# Designing a nanobody against a DUF7660 protein

The target is a DUF7660 domain-containing protein from Nonomuraea, possibly a single domain of it.

Target sequence: MNLYQQADQVVTRQDLARLIAAMAEAAESPESSNWENITLPQFLEALAAWTDGMDGYFRNQGMAEPEQPSWWLIAQMLTAATIYE

Starting nanobody, numbered sequentially: EVQLVESGGGLVQPGGSLRLSCTASGMYGLIVAYGWYRQAPGNQRELAATIINPENTKYADSVKGRFTISRDKNTVYLQMNSLKPEDTAVYYCHLNELVKRGDYEDYWGQGTQVTVSS

Computed backbone of the complex, before any changes:
């Protein structure tokens, strides 16, 4: 199961913690993990951009942004930030 | 390669119920949403229902209150109640993945026939 599949299955705070731990492991070998944002500043910049634009997920499906983020949504933002700008 | 396998279609009388299932495998990118689309003969494929997570669902007006979409991990369901002849169509499971920023990919199942007839 890749990180995106694991992120999709996040439901609880504990699931999110396990995902982040797996991301930390993957960060030790960014080339084999397909990470593109391999420095801390690059990753944080990408994460900020994805968090700021998270309504795009919902608009892509014709939905409104929820009032409260879920642990699932946080997981999606974190994993998107590894590869996408 | 992404594969979507549907089941649960069939012949049912008006007012009856069916439950469609779809199991997804082979995903590589970031999973955005699952859905069910339908296509009646001579028509374009149209959305019946979509789900991002249990808190975020969307239904076509024609099925609201009768259909319920749900998911359990990589399996998506469509509970269809109070079926009408107008619901007769091939129902396609749908998966939307984000493969890079701004690049969404759509994947489709083979379809399962639902026929509502007396």
């Amino acid at each position: 199961m890749n990180l995106y599949q694991q992120a999709d299955q996040v439901v609880t705070r504990q699931d999110l913690a396990r995902l982040i731990a797996a991301m930390a492991e993957a960060a030790e070998s960014p080339e084999s993990s397909n990470w593109e944002n391999i420095t801390l500043p690059q990753f944080l910049e990408a994460l900020a951009a994805w968090t700021d634009g998270m309504d795009g997920y919902f608009r892509n499906q014709g939905m409104a942004e929820p009032e409260q983020p879920s642990w699932w949504l946080i997981a999606q933002m974190l994993t998107a930030a590894t590869i996408y700008e | 390669e992404v594969q979507l396998v549907e089941s649960g279609g069939g012949l049912v009388q008006p007012g009856g119920s069916l439950r469609l299932s779809c199991t997804a495998s082979g995903m590589y990118g970031l999973i955005v949403a699952y859905g069910w689309y339908r296509q009646a003969p001579g028509n374009q494929r149209e959305l019946a229902a979509t789900i991002i997570n249990p808190e975020n669902t969307k239904y076509a007006d024609s099925v609201k209150g009768r259909f319920t979409i749900s998911r359990d991990k990589n399996t998506v369901y469509l509970q269809m109640n109070s079926l009408k002849p107008e619901d007769t169509a091939v129902y396609y499971c749908h998966l939307n993945e984000l493969v890079k920023r701004g690049d969404y990919e759509d994947y489709w199942g083979q379809g399962t026939q639902v026929t509502v007839s007396s």

All structures and changes in binding here come from computation, not experiment.

## Round 1

In the binder's CDR1, I31 makes a backbone hydrogen bond to target Q76, and A33 lies against target Q61. What do I31L and A33D do?

Prediction: The pair scores far below the starting nanobody, which remains the working design. No reliable pose emerges. Burying aspartate's charge may be costly, but either replacement could be responsible.

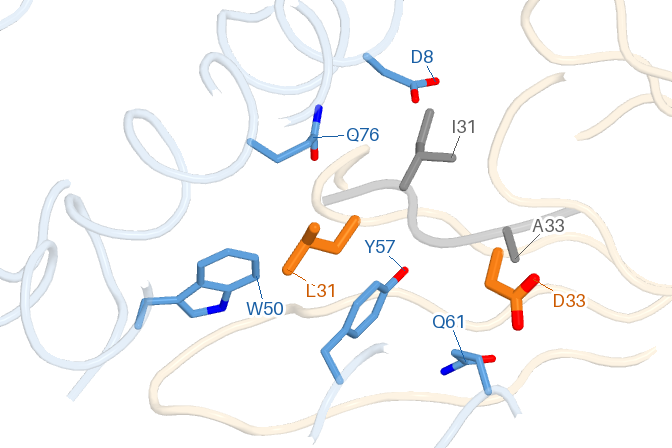
I31L and A33D near target Q61 and Q76, with old side chains gray, new ones orange and target residues blue. Dashes in these pictures mark polar contacts in a single prediction; some don't hold up in repeat predictions, and the text doesn't count them.

## Round 2

Binder A33 touches target Q61, while I52 in CDR2 nestles among target F58, Q61, M63 and W72. How do A33L and I52V fare?

Prediction: The variant is predicted to bind worse and is dropped. Its placement is uncertain; leucine might crowd one site, or valine underfill the other.

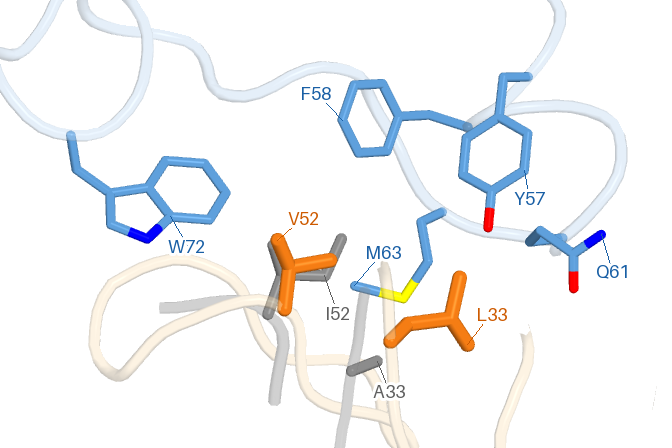
A33L and I52V with target F58, Q61, M63 and W72.

## Round 3

N53, in the binder's CDR2, only grazes target S70 and W72. What happens with N53H?

Prediction: It scores above the working design and takes its place. H53 both rests against target W72 and hydrogen-bonds to it, probably because histidine combines a flat ring with polar nitrogens.

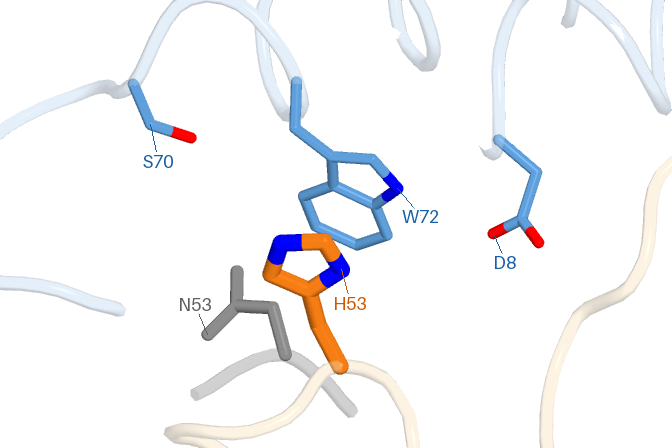
N53H beside target S70 and W72.

## Round 4

Binder I51 (CDR2) skims target M63, and G102 (CDR3) skims target I83 and E85. What about I51L with G102L?

Prediction: Together they are predicted to be very harmful and are discarded. With no dependable pose, contacts offer no explanation, though losing glycine can restrict a loop.

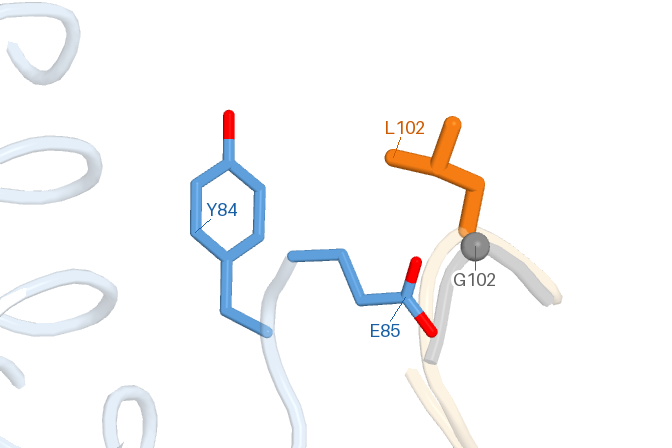
G102L near target Y84 and E85.

## Round 5

Binder K58 (CDR2) lies against target G62 and M63, and L98 (CDR3) against target I83. Do K58L and L98Y matter?

Prediction: The pair is predicted to be harmless but no real gain, and is not kept. L58 retains the same partners and Y98 adds target Y84, while binder R101 loses a backbone hydrogen bond to target E36. Gains and losses may cancel.

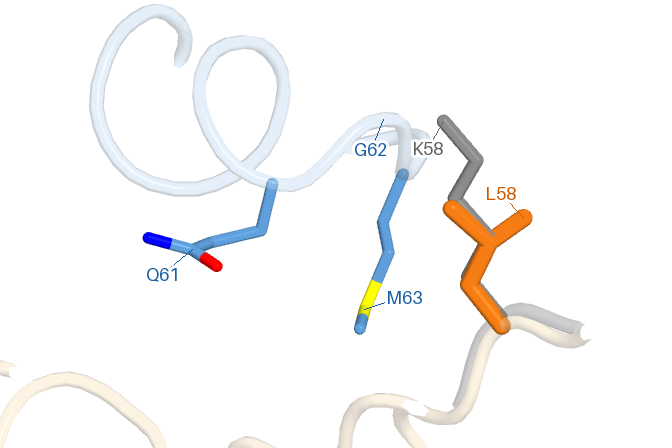
K58L with target G62 and M63.

## Round 6

Binder H53 packs against and hydrogen-bonds to target W72. How does another ring, H53Y, compare?

Prediction: Tyrosine scores far below histidine, which stays. The complex cannot be modelled with confidence; perhaps tyrosine is too long to reproduce histidine's bond.

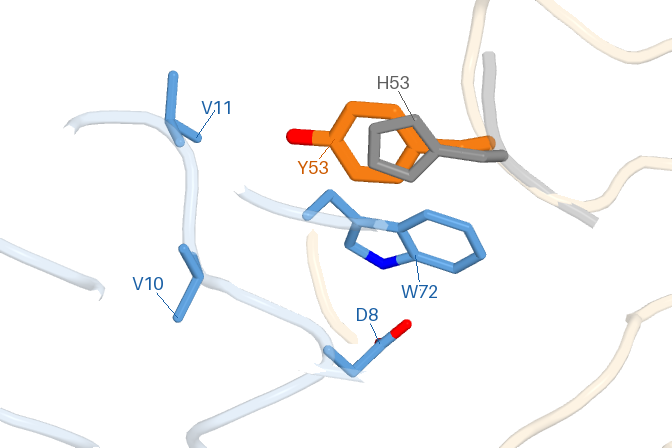
H53Y near target D8 and W72.

## Round 7

Binder I51 and T57, both in CDR2, hardly reach target M63. What follows from I51Y and T57V?

Prediction: This variant is predicted to bind worse and is set aside. Y51 finds no consistent partner and V57 remains peripheral. Binder M27 loses a backbone hydrogen bond to target N2, and binder L30 leaves target A80, suggesting an indirect shift.

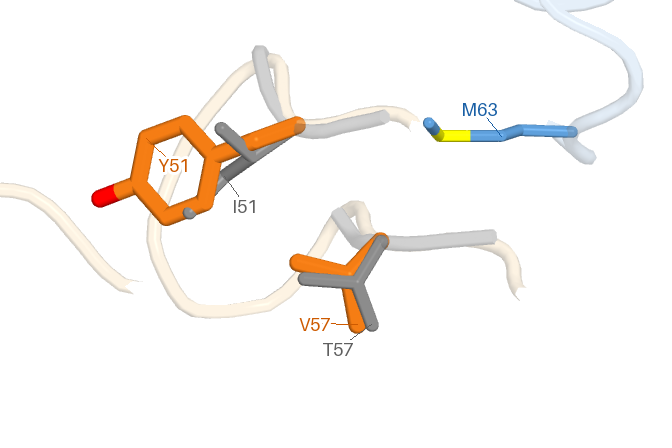
I51Y and T57V near target M63.

## Round 8

Binder I52 now contacts target Y57, F58, Q61, M63 and W72. What does I52Y do among these aromatic neighbours?

Prediction: It is predicted to be very harmful, so isoleucine stays. No trustworthy pose results. The largely hydrophobic pocket may lack room for a ring and its hydroxyl.

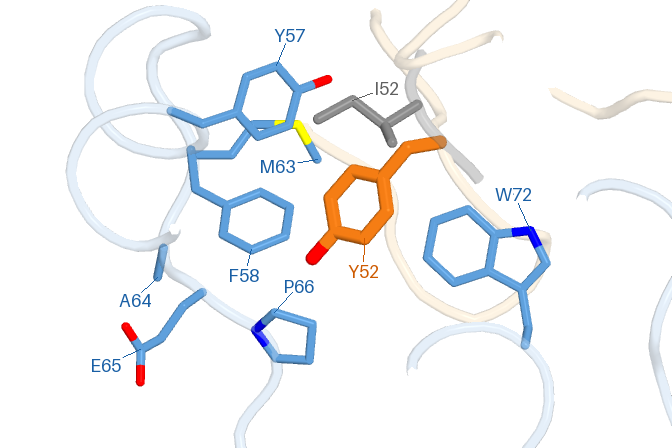
I52Y among target Y57, F58, M63 and W72.

## Round 9

Binder H53 still packs and hydrogen-bonds at target W72. How does H53V fare?

Prediction: Valine scores far below the working design and is rejected, with no convincing pose. Its side chain cannot hydrogen-bond. Since asparagine and tyrosine also trail histidine, the site probably needs shape and polarity matched together.

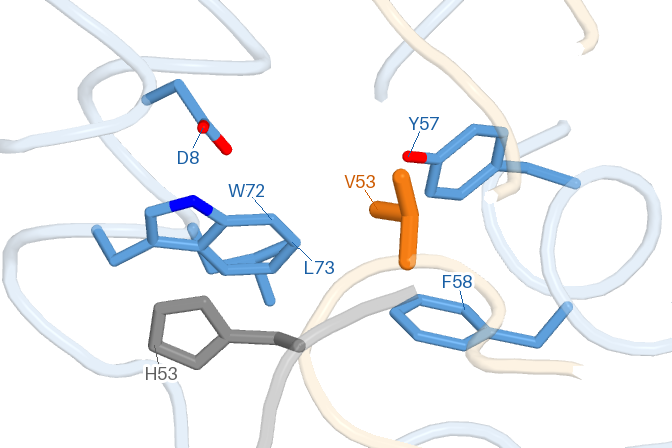
H53V laid onto the earlier design's pose, near target F58 and W72.

## Round 10

Binder I51 has only a glancing contact with target M63. What is the effect of I51R?

Prediction: Much worse binding is predicted, and I51 remains. The pose is unresolved. This isoleucine may support the nanobody's own fold, a role ill suited to a charged side chain.

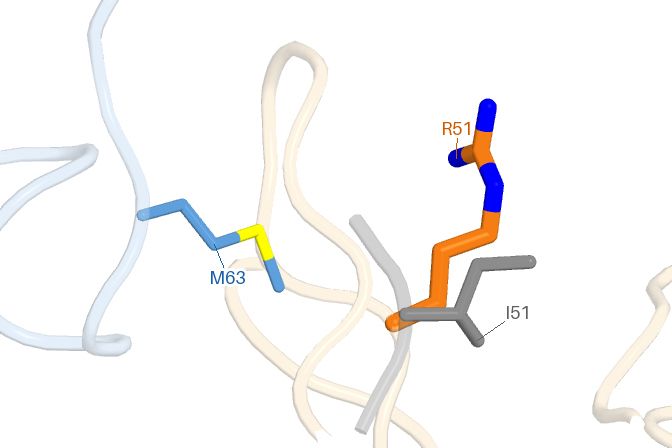
I51R laid onto the earlier design's pose, near target M63.

## Round 11

In the binder's CDR2, I51 brushes target M63 and N56 leans on target F58. What do I51P and N56K bring?

Prediction: The pair scores far below the working design, yields no reliable pose and is dropped. Proline could distort the backbone, or lysine could suit its hydrophobic surroundings poorly.

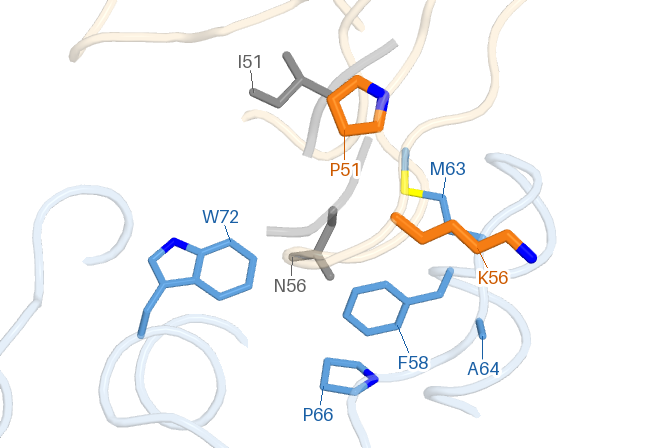
I51P and N56K laid onto the earlier design's pose, near target F58 and M63.

## Round 12

Binder N56 rests on target F58, while N96 in CDR3 scarcely meets target Q61. What about N56L with N96K?

Prediction: The pair is predicted to be helpful and enters the working design. L56 settles against target P66 and W72, and K96 against target Q61. Leucine plausibly suits those nonpolar rings and lysine offers reach, but neither is tested alone.

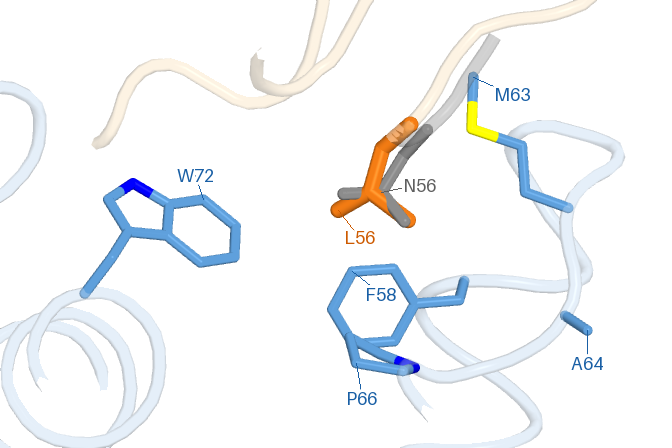
N56L with target F58, P66 and W72.

## Round 13

Binder I52 sits among target F58, Q61, M63 and W72, and G102 just brushes target E85. How do I52T and G102R fare?

Prediction: They score far below the working design and are discarded. R102 gains packing and a hydrogen bond with target Y84, but T52 misses target F58, and binder H53 loses its bond to target W72. The weakened hydrophobic cluster may outweigh the gains.

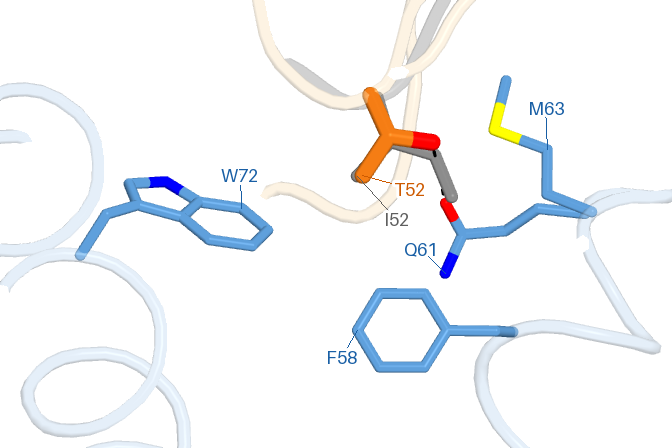
I52T with target F58, Q61, M63 and W72.

## Round 14

Binder L56 contacts target P66 and W72. R101 (CDR3) makes a backbone hydrogen bond to target E36, another hydrogen bond to target N37, and touches target E85. What do L56E and R101K do?

Prediction: The variant is predicted to bind much worse and is not kept. E56 only skims target M63 and P66, while K101 lies against target Y84 and E85 without either hydrogen bond. Both losses could contribute.

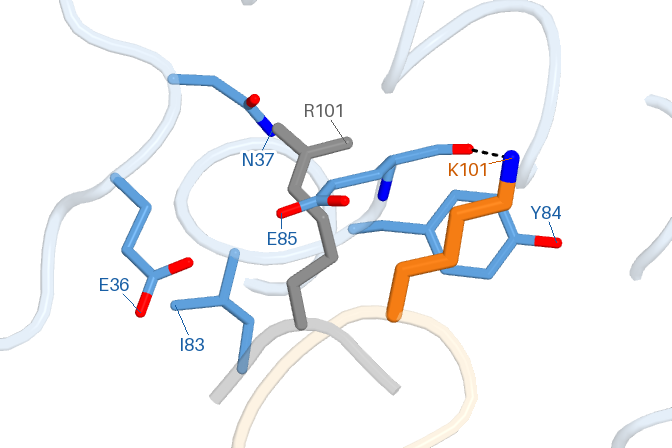
R101K near target E36, N37, Y84 and E85.

## Round 15

Binder I51 still makes little contact with target M63. What does I51Y do alone?

Prediction: It scores below the working design, so isoleucine stays. Y51 again has no steady target partner. The contacts explain little, which fits a role for I51 in shaping the binder itself.

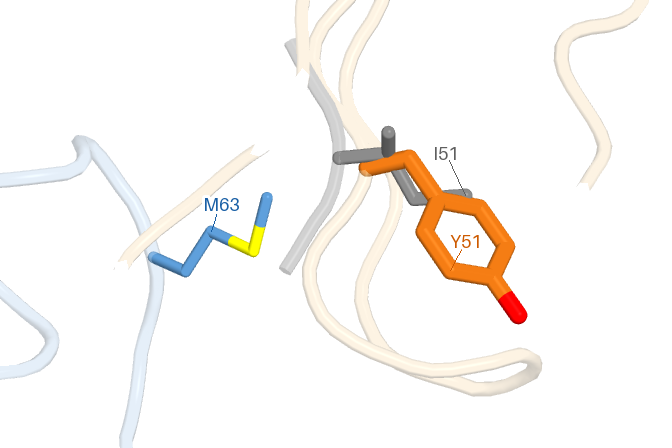
I51Y near target M63.

## Round 16

Binder G29 (CDR1) grazes target Y4 and N34, and T57 grazes target M63. What comes of G29Y and T57I?

Prediction: The variant is predicted to bind better and becomes the working design. Y29 packs against target Y4, N34 and I83 and hydrogen-bonds to that asparagine's backbone. Binder Y28 gains contacts with target N2 and Y4, while I57 remains marginal. Filling the space glycine leaves open is a likely reason, though the replacements are not separated.

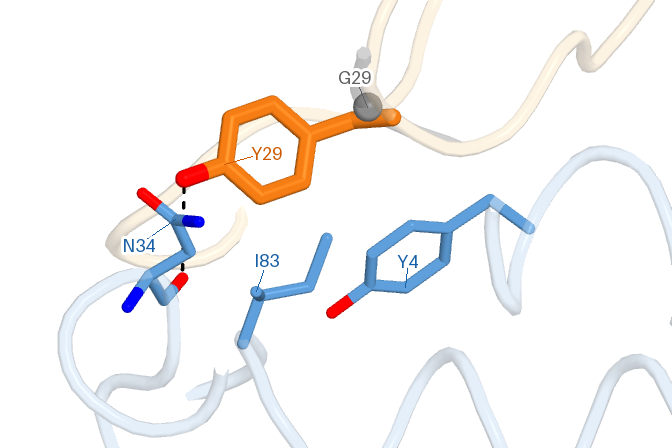
G29Y with target Y4, N34 and I83.

## Round 17

Binder Y28 packs against target N2, Y4 and N34, hydrogen-bonding to both asparagines. Binder I31 only skirts target Y57 and Q76. How do Y28S and I31L compare?

Prediction: They are predicted to be very harmful together and are dropped. L31 gains packing with target W50, Y57 and Q76, plus backbone hydrogen bonds. However, S28 keeps only a faint touch on target Y4, and binder Y29 loses target N34 and I83. The two tyrosines may work as a unit.

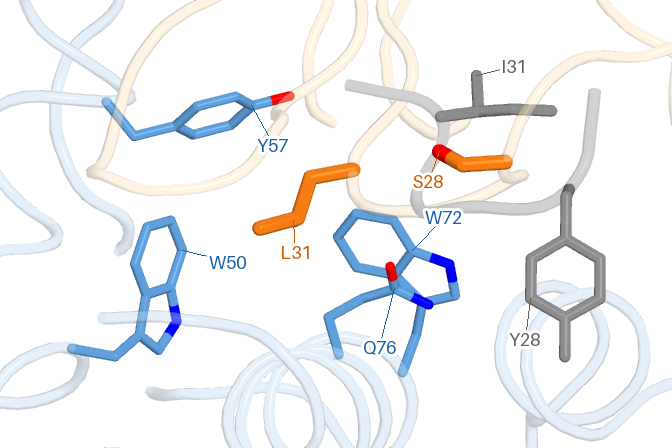
Y28S and I31L, with the old binder laid onto the new pose, and target W50, Y57 and Q76.

## Round 18

Binder L30 (CDR1) touches target Y4 and Q76, and L98 touches target A80 and I83. What do L30I and L98F do?

Prediction: The pair scores above the working design and is kept. I30 contacts target Y4, T79, A80 and I83, while F98 spans target W50, Y57, A80, I83 and Y84. Together they probably cover this hydrophobic helical surface more fully.

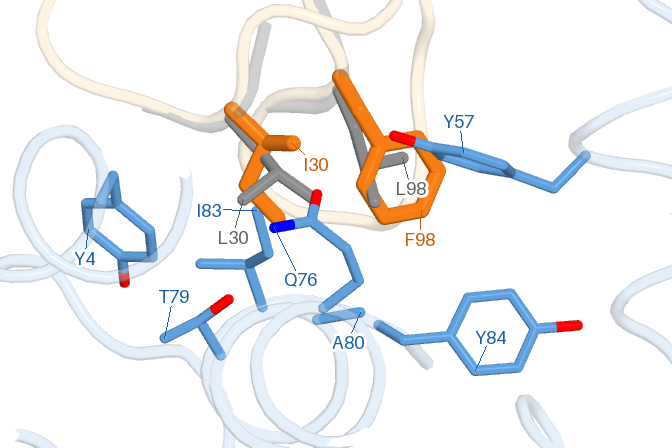
L30I and L98F with target Y4, Y57, T79, A80, I83 and Y84.

## What this target wants

The best design carries G29Y, L30I, N53H, N56L, T57I, N96K and L98F. It is predicted to bind far better than the starting nanobody, with a confidently modelled interface.

Final sequence: EVQLVESGGGLVQPGGSLRLSCTASGMYYIIVAYGWYRQAPGNQRELAATIIHPELIKYADSVKGRFTISRDKNTVYLQMNSLKPEDTAVYYCHLKEFVKRGDYEDYWGQGTQVTVSS

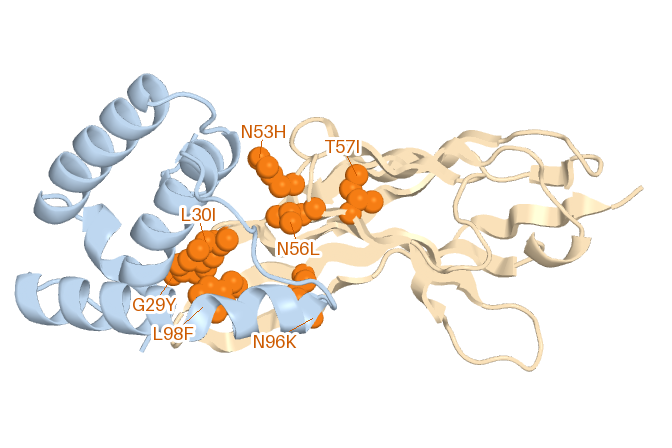
The final complex, target pale blue and binder pale orange, with side chains that differ from the start as orange spheres.

The predictions favor covering two largely hydrophobic patches. Around target Y4, N34, W50, Y57, A80 and I83, they favor binder tyrosines at 28 and 29, isoleucine at 30 and phenylalanine at 98. Around target F58, M63, P66 and W72, they favor binder isoleucine at 52, leucine at 56 and histidine at 53, the only gain shown by a lone replacement.

Polar contacts complete the model: binder K96 hydrogen-bonds to target N60, and binder R71, K100 and R101 form salt bridges with target D8, E36 and E85, respectively.

The predictions argue against replacing binder I51, despite its slight target contact, against tyrosine at 52 or 53, and against valine at 53. Paired replacements also caution, less firmly, against shrinking binder Y28 or I52, enlarging A33 or G102, or putting a charge at 56.